# Reshaping a minibinder against a JAB domain

The target was a JAB domain-containing protein from Lachnospiraceae.

Target sequence: MSSANYAVSTQMVIDDETKKIKIDKQVLDRIHIFCQIEKGMPEAGGILAGRQNISNSNLIIEHHTEPMYGDYQTRYRFTRKDLGHLSFFQELYNNSNGTIGYVGEWHTHPEDIPQYSMIDLRNWRKIYTKAETNQVQYHLIAGRKAVVIWKYSGKHLCPVKIACIYWEDFV

Starting binder, 84 residues: MTKAEQLLNFFRQLLRIFAGPNAEVEKHLEKAAKKHGMKTKEDWEKIKDDVIKFLRKKFGPEADDQLKVVRSIMQGMIDRHFRQ

All structures and changes in binding described here were computed, not measured.

The binder sat on the target mainly through helices 1 and 4. From helix 1, Ile17 lay among the target's Ile47, His85, Leu86, Phe89 and Tyr102, while Gln13 and Arg16 made hydrogen bonds nearby. Helix 4 followed the target helix from Leu83 to Asn94, and the loop residue Pro21 touched the target's Asn123 and Ile127.

Each variant was built on the best design so far, called the template. Replacements always refer to the binder.

## 1. Positions 13, 16, 20 and 21

With Gln13 to Glu, Arg16 to Glu, Gly20 to Pro and Pro21 to Ser in place, predicted binding was far weaker than for the template. No reliable pose emerged. Gln13 had hydrogen-bonded to the target's Tyr102 backbone and Arg16 to its Gln137. Glutamate cannot ordinarily donate such bonds, though the loop changes may also have mattered.

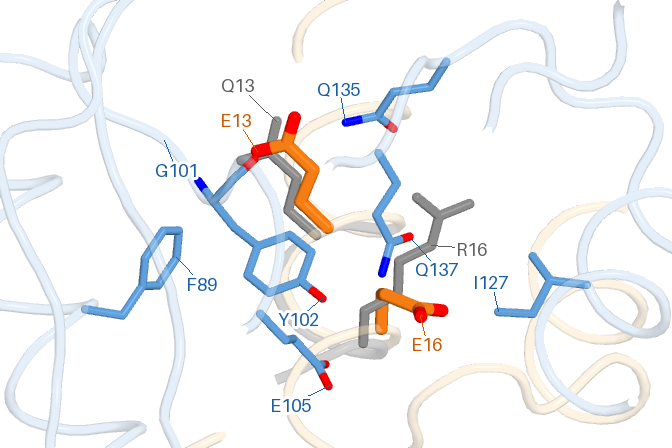
Arg16 to Glu and Gln13 to Glu overlaid on the earlier pose near the target's Tyr102 and Gln137, with old side chains gray, new ones orange and target residues blue. The close-ups each come from a single predicted structure, whose polar contacts are dashed; the description keeps to bonds found in a majority of the models.

## 2. Positions 66 and 69

In the presence of Gln66 to His and Val69 to Leu, modelled binding appeared enhanced. His66 preserved the hydrogen bond to the target's Lys81 backbone and the packing on its Leu83 and Leu86. Leu69 kept the target's Leu86 and also reached Ser87, suggesting that the longer side chain covered this helix better. Both replacements entered the template.

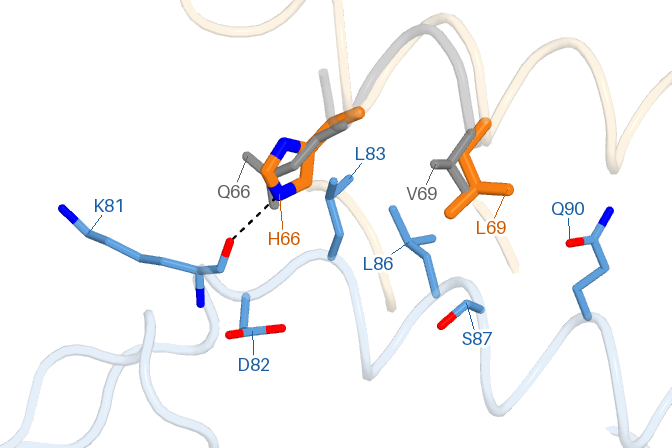
Gln66 to His and Val69 to Leu beside the target's Lys81, Leu83, Leu86 and Ser87.

## 3. Positions 10 and 17

When Phe10 to Leu and Ile17 to Ala were applied, predicted binding went down. Leu10 only grazed the target's Tyr93, and Ala17 lost its Ile47, His85 and Leu86. The smaller side chains probably left hydrophobic surface uncovered.

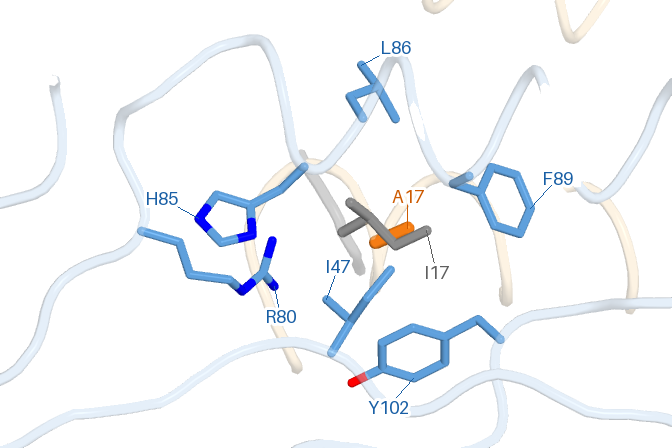
Ile17 to Ala among the target's Ile47, His85, Leu86, Phe89 and Tyr102.

## 4. Positions 9, 13, 14 and 80

Carrying Asn9 to Glu, Gln13 to Asp, Leu14 to Val and Arg80 to Asn, the binder formed a much weaker predicted interaction than the template. Its placement was uncertain. Aspartate may have been unable to replace Gln13's bond to the target backbone, and asparagine is much shorter than the arginine that had reached the target's Tyr93 and Asn97.

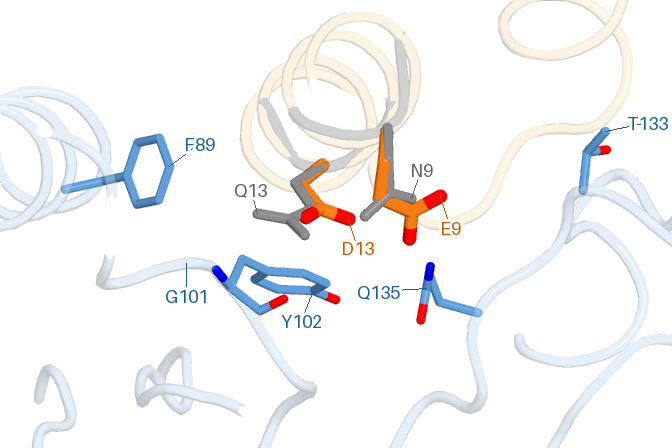
Gln13 to Asp and Asn9 to Glu laid over the earlier pose, near the target's Tyr102 and Gln135.

## 5. Positions 23, 27, 69 and 73

With Ala23 to Arg, Lys27 to Ser, Leu69 to Phe and Ile73 to Leu, computed binding was far weaker. In helix 2, position 23 lost its backbone hydrogen bond to the target's Lys126, and position 27 let go of its Tyr128. Phe69 traded the target's Ser87 for Leu83, while Leu73 kept the old packing. Arg16 also lost its hydrogen bonds, so the disturbance seemed widespread.

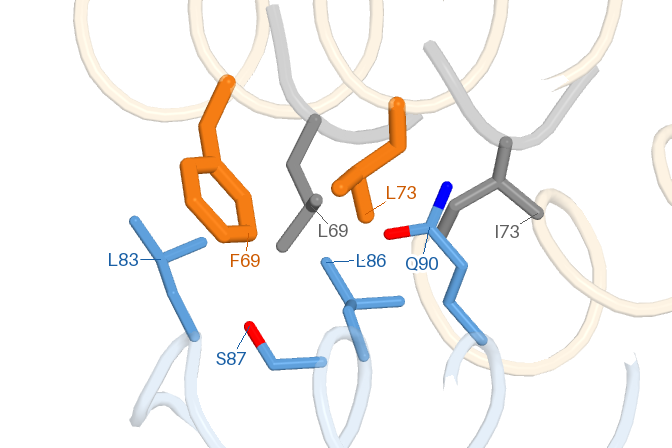
Leu69 to Phe and Ile73 to Leu along the target's Leu83, Leu86, Ser87 and Gln90.

## 6. Positions 23 and 26

In the presence of Ala23 to Met and Glu26 to Lys, predicted binding appeared greatly diminished. Met23 lost the backbone bond to the target's Lys126, and Lys26 held its Ile127 but not Tyr128. Arg16 exchanged its hydrogen bonds for a salt bridge with the target's Glu105, which apparently did not compensate.

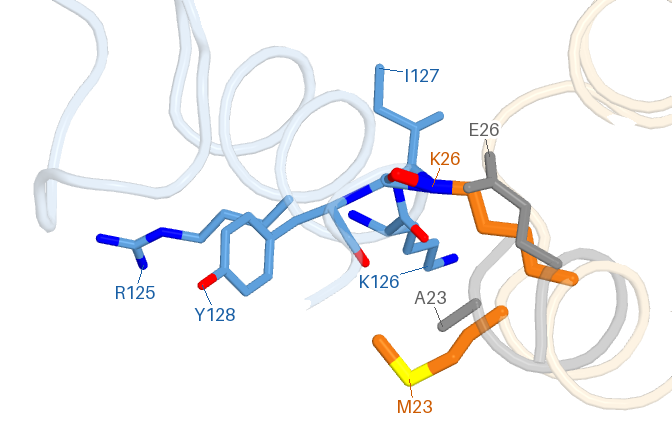
Glu26 to Lys and Ala23 to Met near the target's Lys126, Ile127 and Tyr128.

## 7. Positions 9, 16, 27 and 80

When Asn9 to Asp, Arg16 to Gln, Lys27 to Asp and Arg80 to Leu were applied, predicted binding fell steeply. The model found no dependable pose. Side chains that had hydrogen-bonded to the target's Gln137 and Asn97 were gone, and the binder was considerably more negative. Either could have contributed.

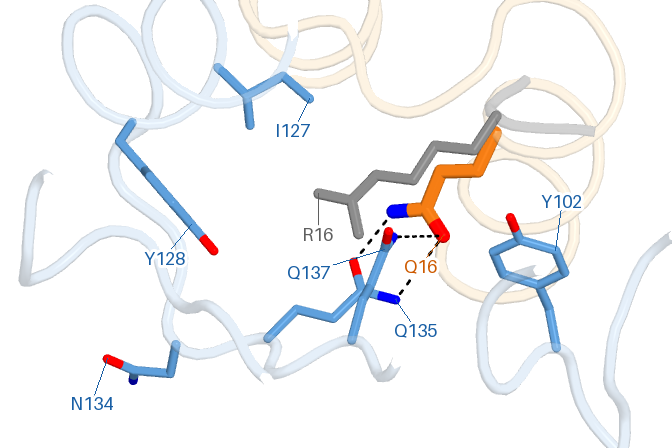
Arg16 to Gln near the target's Tyr102, Gln135 and Gln137.

## 8. Positions 10, 14, 17 and 30

Carrying Phe10 to His, Leu14 to Val, Ile17 to Val and Glu30 to Asn, the binder formed a stronger predicted interaction than the template. His10 kept a ring against the target's Tyr93 and added a hydrogen bond to it. Val14 settled on the target's Phe89, and Val17, unlike alanine, retained its Ile47 and Leu86, though not His85.

Asn30 left the target's Tyr128 to bond with its Ala131 backbone, Arg12 gained a bond to its Thr133, and Ala23 lost the bond to its Lys126. No replacement could be credited alone, and all four joined the template.

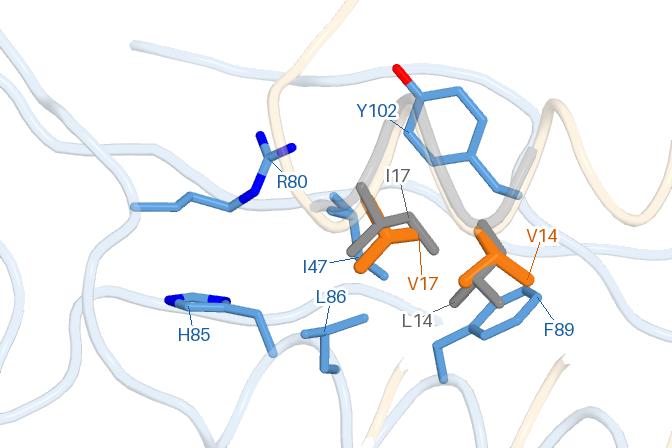
Ile17 to Val and Leu14 to Val facing the target's Ile47, Leu86, Phe89 and Tyr102.

## 9. Positions 16, 17, 23 and 65

With Arg16 to Asn, Val17 to Ala, Ala23 to Ile and Asp65 to Glu in place, modelled binding was far weaker. Asn16 did not bond to the target's Gln137, and Ala17 lost its Ile47, Leu86 and Tyr102. Ile23 and Glu65 gained packing on the target's Lys130 and Leu83 respectively, but these peripheral contacts seemed a poor exchange for central ones.

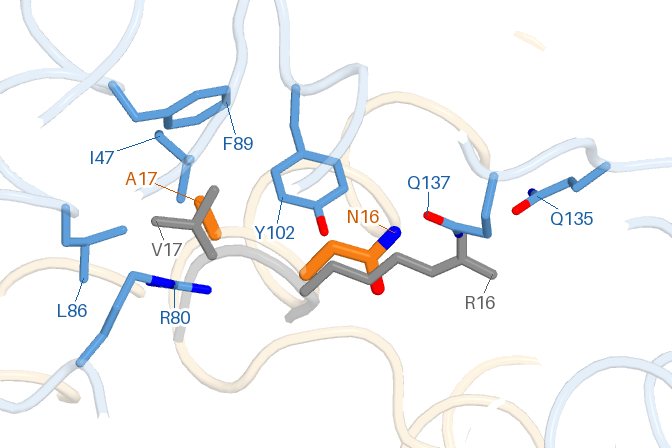
Val17 to Ala and Arg16 to Asn near the target's Ile47, Leu86, Tyr102 and Gln137.

## 10. Positions 16 and 23

In the presence of Arg16 to Gly and Ala23 to Val, predicted binding appeared diminished. Gly16 kept the backbone bond to the target's Arg80 but had no side chain for its Tyr102 or Gln137. Glycine may also have loosened the helix. Val23 added contact with the target's Lys130.

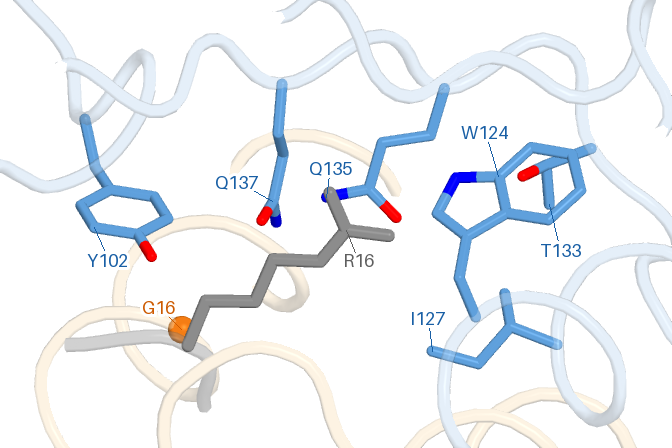
Arg16 to Gly opposite the target's Tyr102 and Gln137.

## 11. Positions 65 and 66

When Asp65 to Ser and His66 to Leu were applied, computed binding dropped sharply. No pose was convincing. Asp65 had hardly touched the target, making position 66 the likelier cause: leucine's side chain cannot bond to the target's Lys81 backbone as glutamine and histidine had.

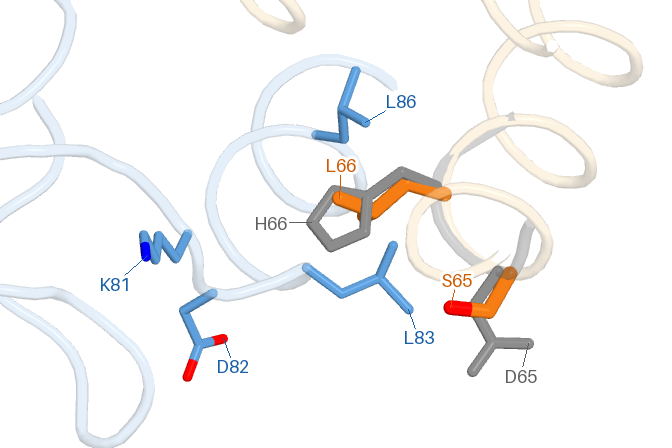
His66 to Leu and Asp65 to Ser superimposed on the earlier pose, by the target's Lys81, Leu83 and Leu86.

## 12. Positions 69 and 80

Carrying Leu69 to Phe and Arg80 to Tyr, the binder formed a far weaker predicted interaction, with no settled placement. Rigid rings may have fitted poorly where Leu69 had met the target's Leu86 and Ser87, or where the binder's Arg80 had met its partner, the target's Asn97.

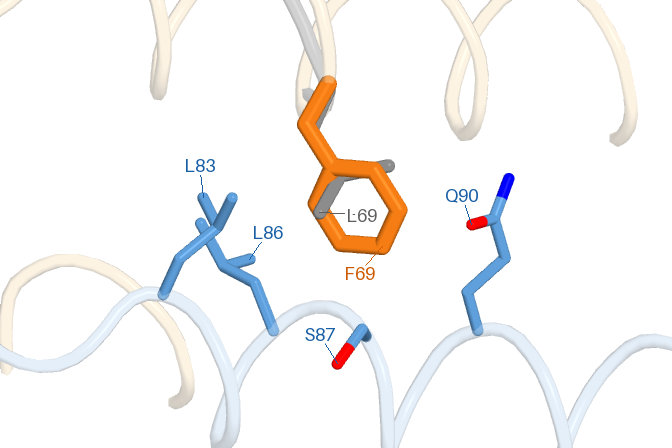
Leu69 to Phe overlaid on the earlier pose, beside the target's Leu86 and Ser87.

## 13. Positions 20 and 21

With Gly20 to Thr and Pro21 to Ala, predicted binding was much weaker. The binder shifted, neither new residue held a steady contact, and the backbone bond to the target's Asn123 disappeared. Glycine's unusual backbone angles and proline's rigidity may together have shaped this turn.

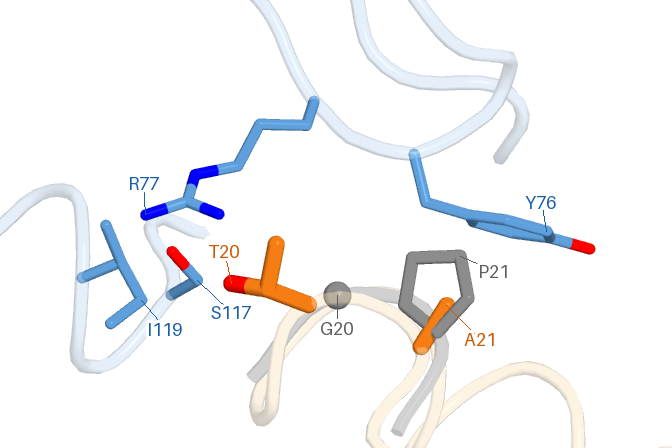
Pro21 to Ala and Gly20 to Thr, with the old binder laid onto the new pose near the target's Tyr76, Arg77, Ser117 and Ile119.

## 14. Positions 21 and 73

In the presence of Pro21 to Lys and Ile73 to Ala, modelled binding appeared severely diminished. The pose could not be trusted. Lysine may have relaxed the loop, while alanine removed most of the side chain that had rested on the target's Phe89 and Gln90.

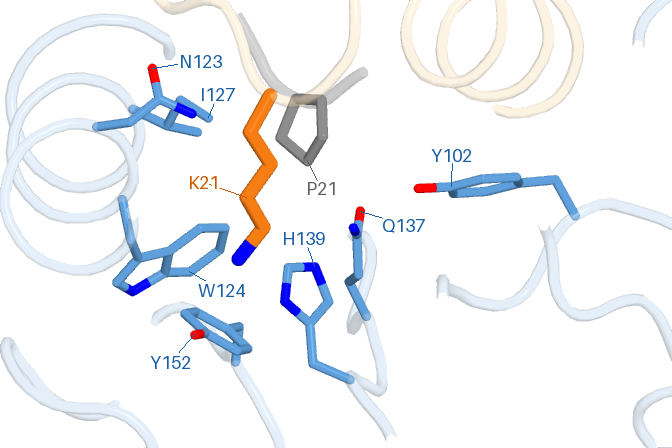
Pro21 to Lys placed on the earlier pose, near the target's Asn123, Trp124 and Ile127.

## 15. Positions 12, 21, 22 and 30

When Arg12 to His, Pro21 to Gln, Asn22 to Val and Asn30 to Phe were applied, predicted binding went far down. Without a reliable pose the cause was unclear, but positions 12, 21 and 30 had hydrogen-bonded to the target's Thr133, Asn123 and Ala131 respectively.

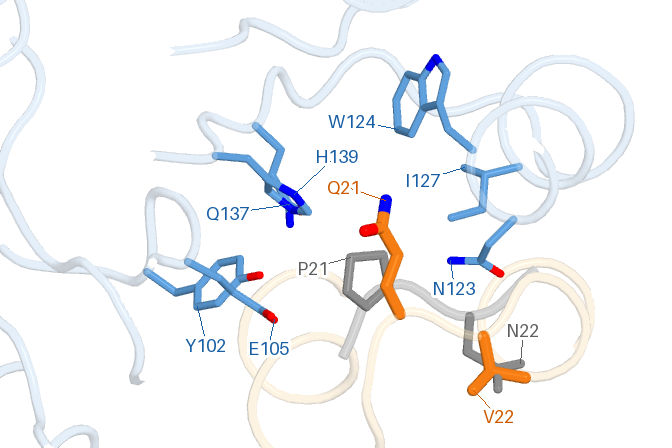
Pro21 to Gln and Asn22 to Val overlaid on the earlier pose, by the target's Asn123 and Ile127.

## 16. Positions 18 and 70

Carrying Phe18 to Lys and Val70 to Ala, the binder formed a much weaker computed interaction and had no clear placement. Both original residues had leaned on the target's Leu86. A charge and a small methyl group were probably poor cover for that hydrophobic side chain.

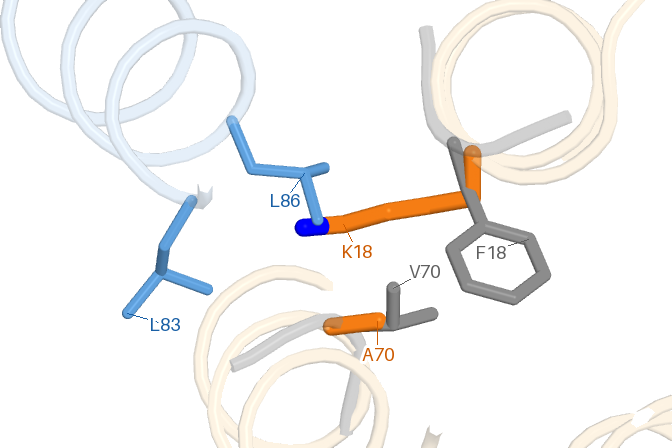
Phe18 to Lys and Val70 to Ala laid over the earlier pose, beside the target's Leu83 and Leu86.

## 17. Positions 13 and 16

With Gln13 to Phe and Arg16 to Lys in place, predicted binding was weaker. Phe13 kept the packing on the target's Phe89, Gly101 and Tyr102 but lost the backbone hydrogen bond. Lys16 bonded to the target's Gln135 instead of Gln137. Preserving packing and charge was apparently not enough.

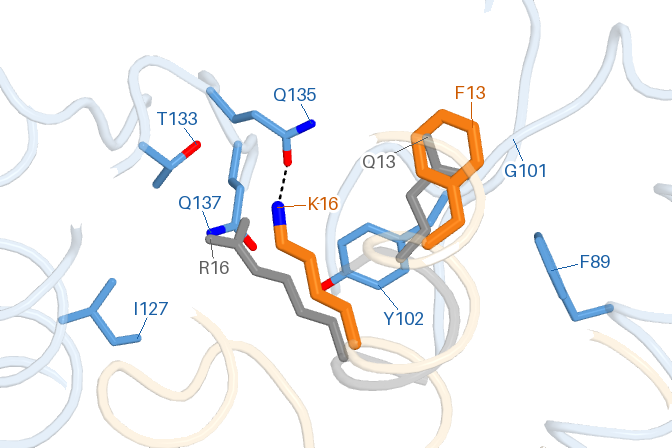
Arg16 to Lys and Gln13 to Phe near the target's Phe89, Tyr102, Gln135 and Gln137.

## 18. Positions 21, 30, 65 and 69

In the presence of Pro21 to Met, Asn30 to Ser, Asp65 to Ala and Leu69 to Tyr, predicted binding appeared greatly diminished. No credible pose was found. Losing the loop proline or crowding the target's Leu86 and Ser87 with a ring were plausible, unseparated causes.

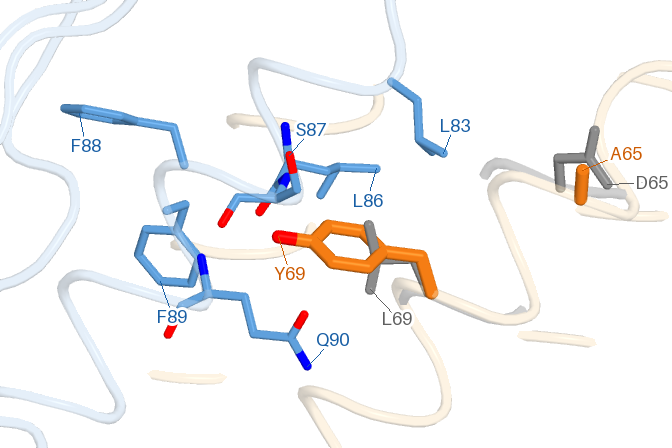
Leu69 to Tyr and Asp65 to Ala superimposed on the earlier pose, along the target's Leu83, Leu86 and Ser87.

## The resulting design

Variant 8 was the best overall, combining His10, Val14, Val17 and Asn30 with His66 and Leu69 from variant 2. Its interface was modelled with confidence, and its predicted binding was far better than at the start.

Final sequence: MTKAEQLLNHFRQVLRVFAGPNAEVEKHLNKAAKKHGMKTKEDWEKIKDDVIKFLRKKFGPEADDHLKLVRSIMQGMIDRHFRQ

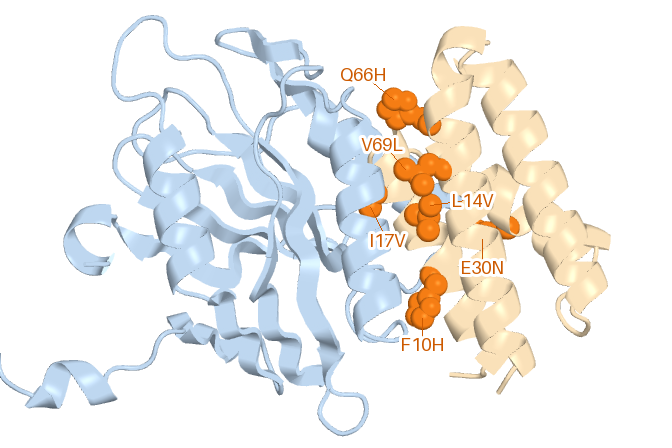
The final complex, with the target pale blue, the binder pale orange and side chains that differ from the start shown as orange spheres.

## What the target wants

Replacements always came in groups, so preferences at single positions remain inferences. The predictions favored hydrophobic cover for the target's Leu86 and Phe89, supplied by the binder's Val14, Phe18, Leu69, Val70 and Ile73, with valine or isoleucine at 17 also reaching the target's Ile47 and Tyr102.

Around that patch, they favored hydrogen-bonding side chains: His10 for the target's Tyr93, Gln13 for its Tyr102 backbone, Arg16 for its Gln137, Asn30 for its Ala131 backbone, and histidine or glutamine at 66 for its Lys81 backbone. They also favored keeping the binder's Gly20, Pro21 and Arg80, and a small residue at 23.

The predictions argued against designs with acids at 13, substitutes for Arg16, alanine at 17, 70 or 73, a charge at 18, leucine at 66, or aromatic rings at 69.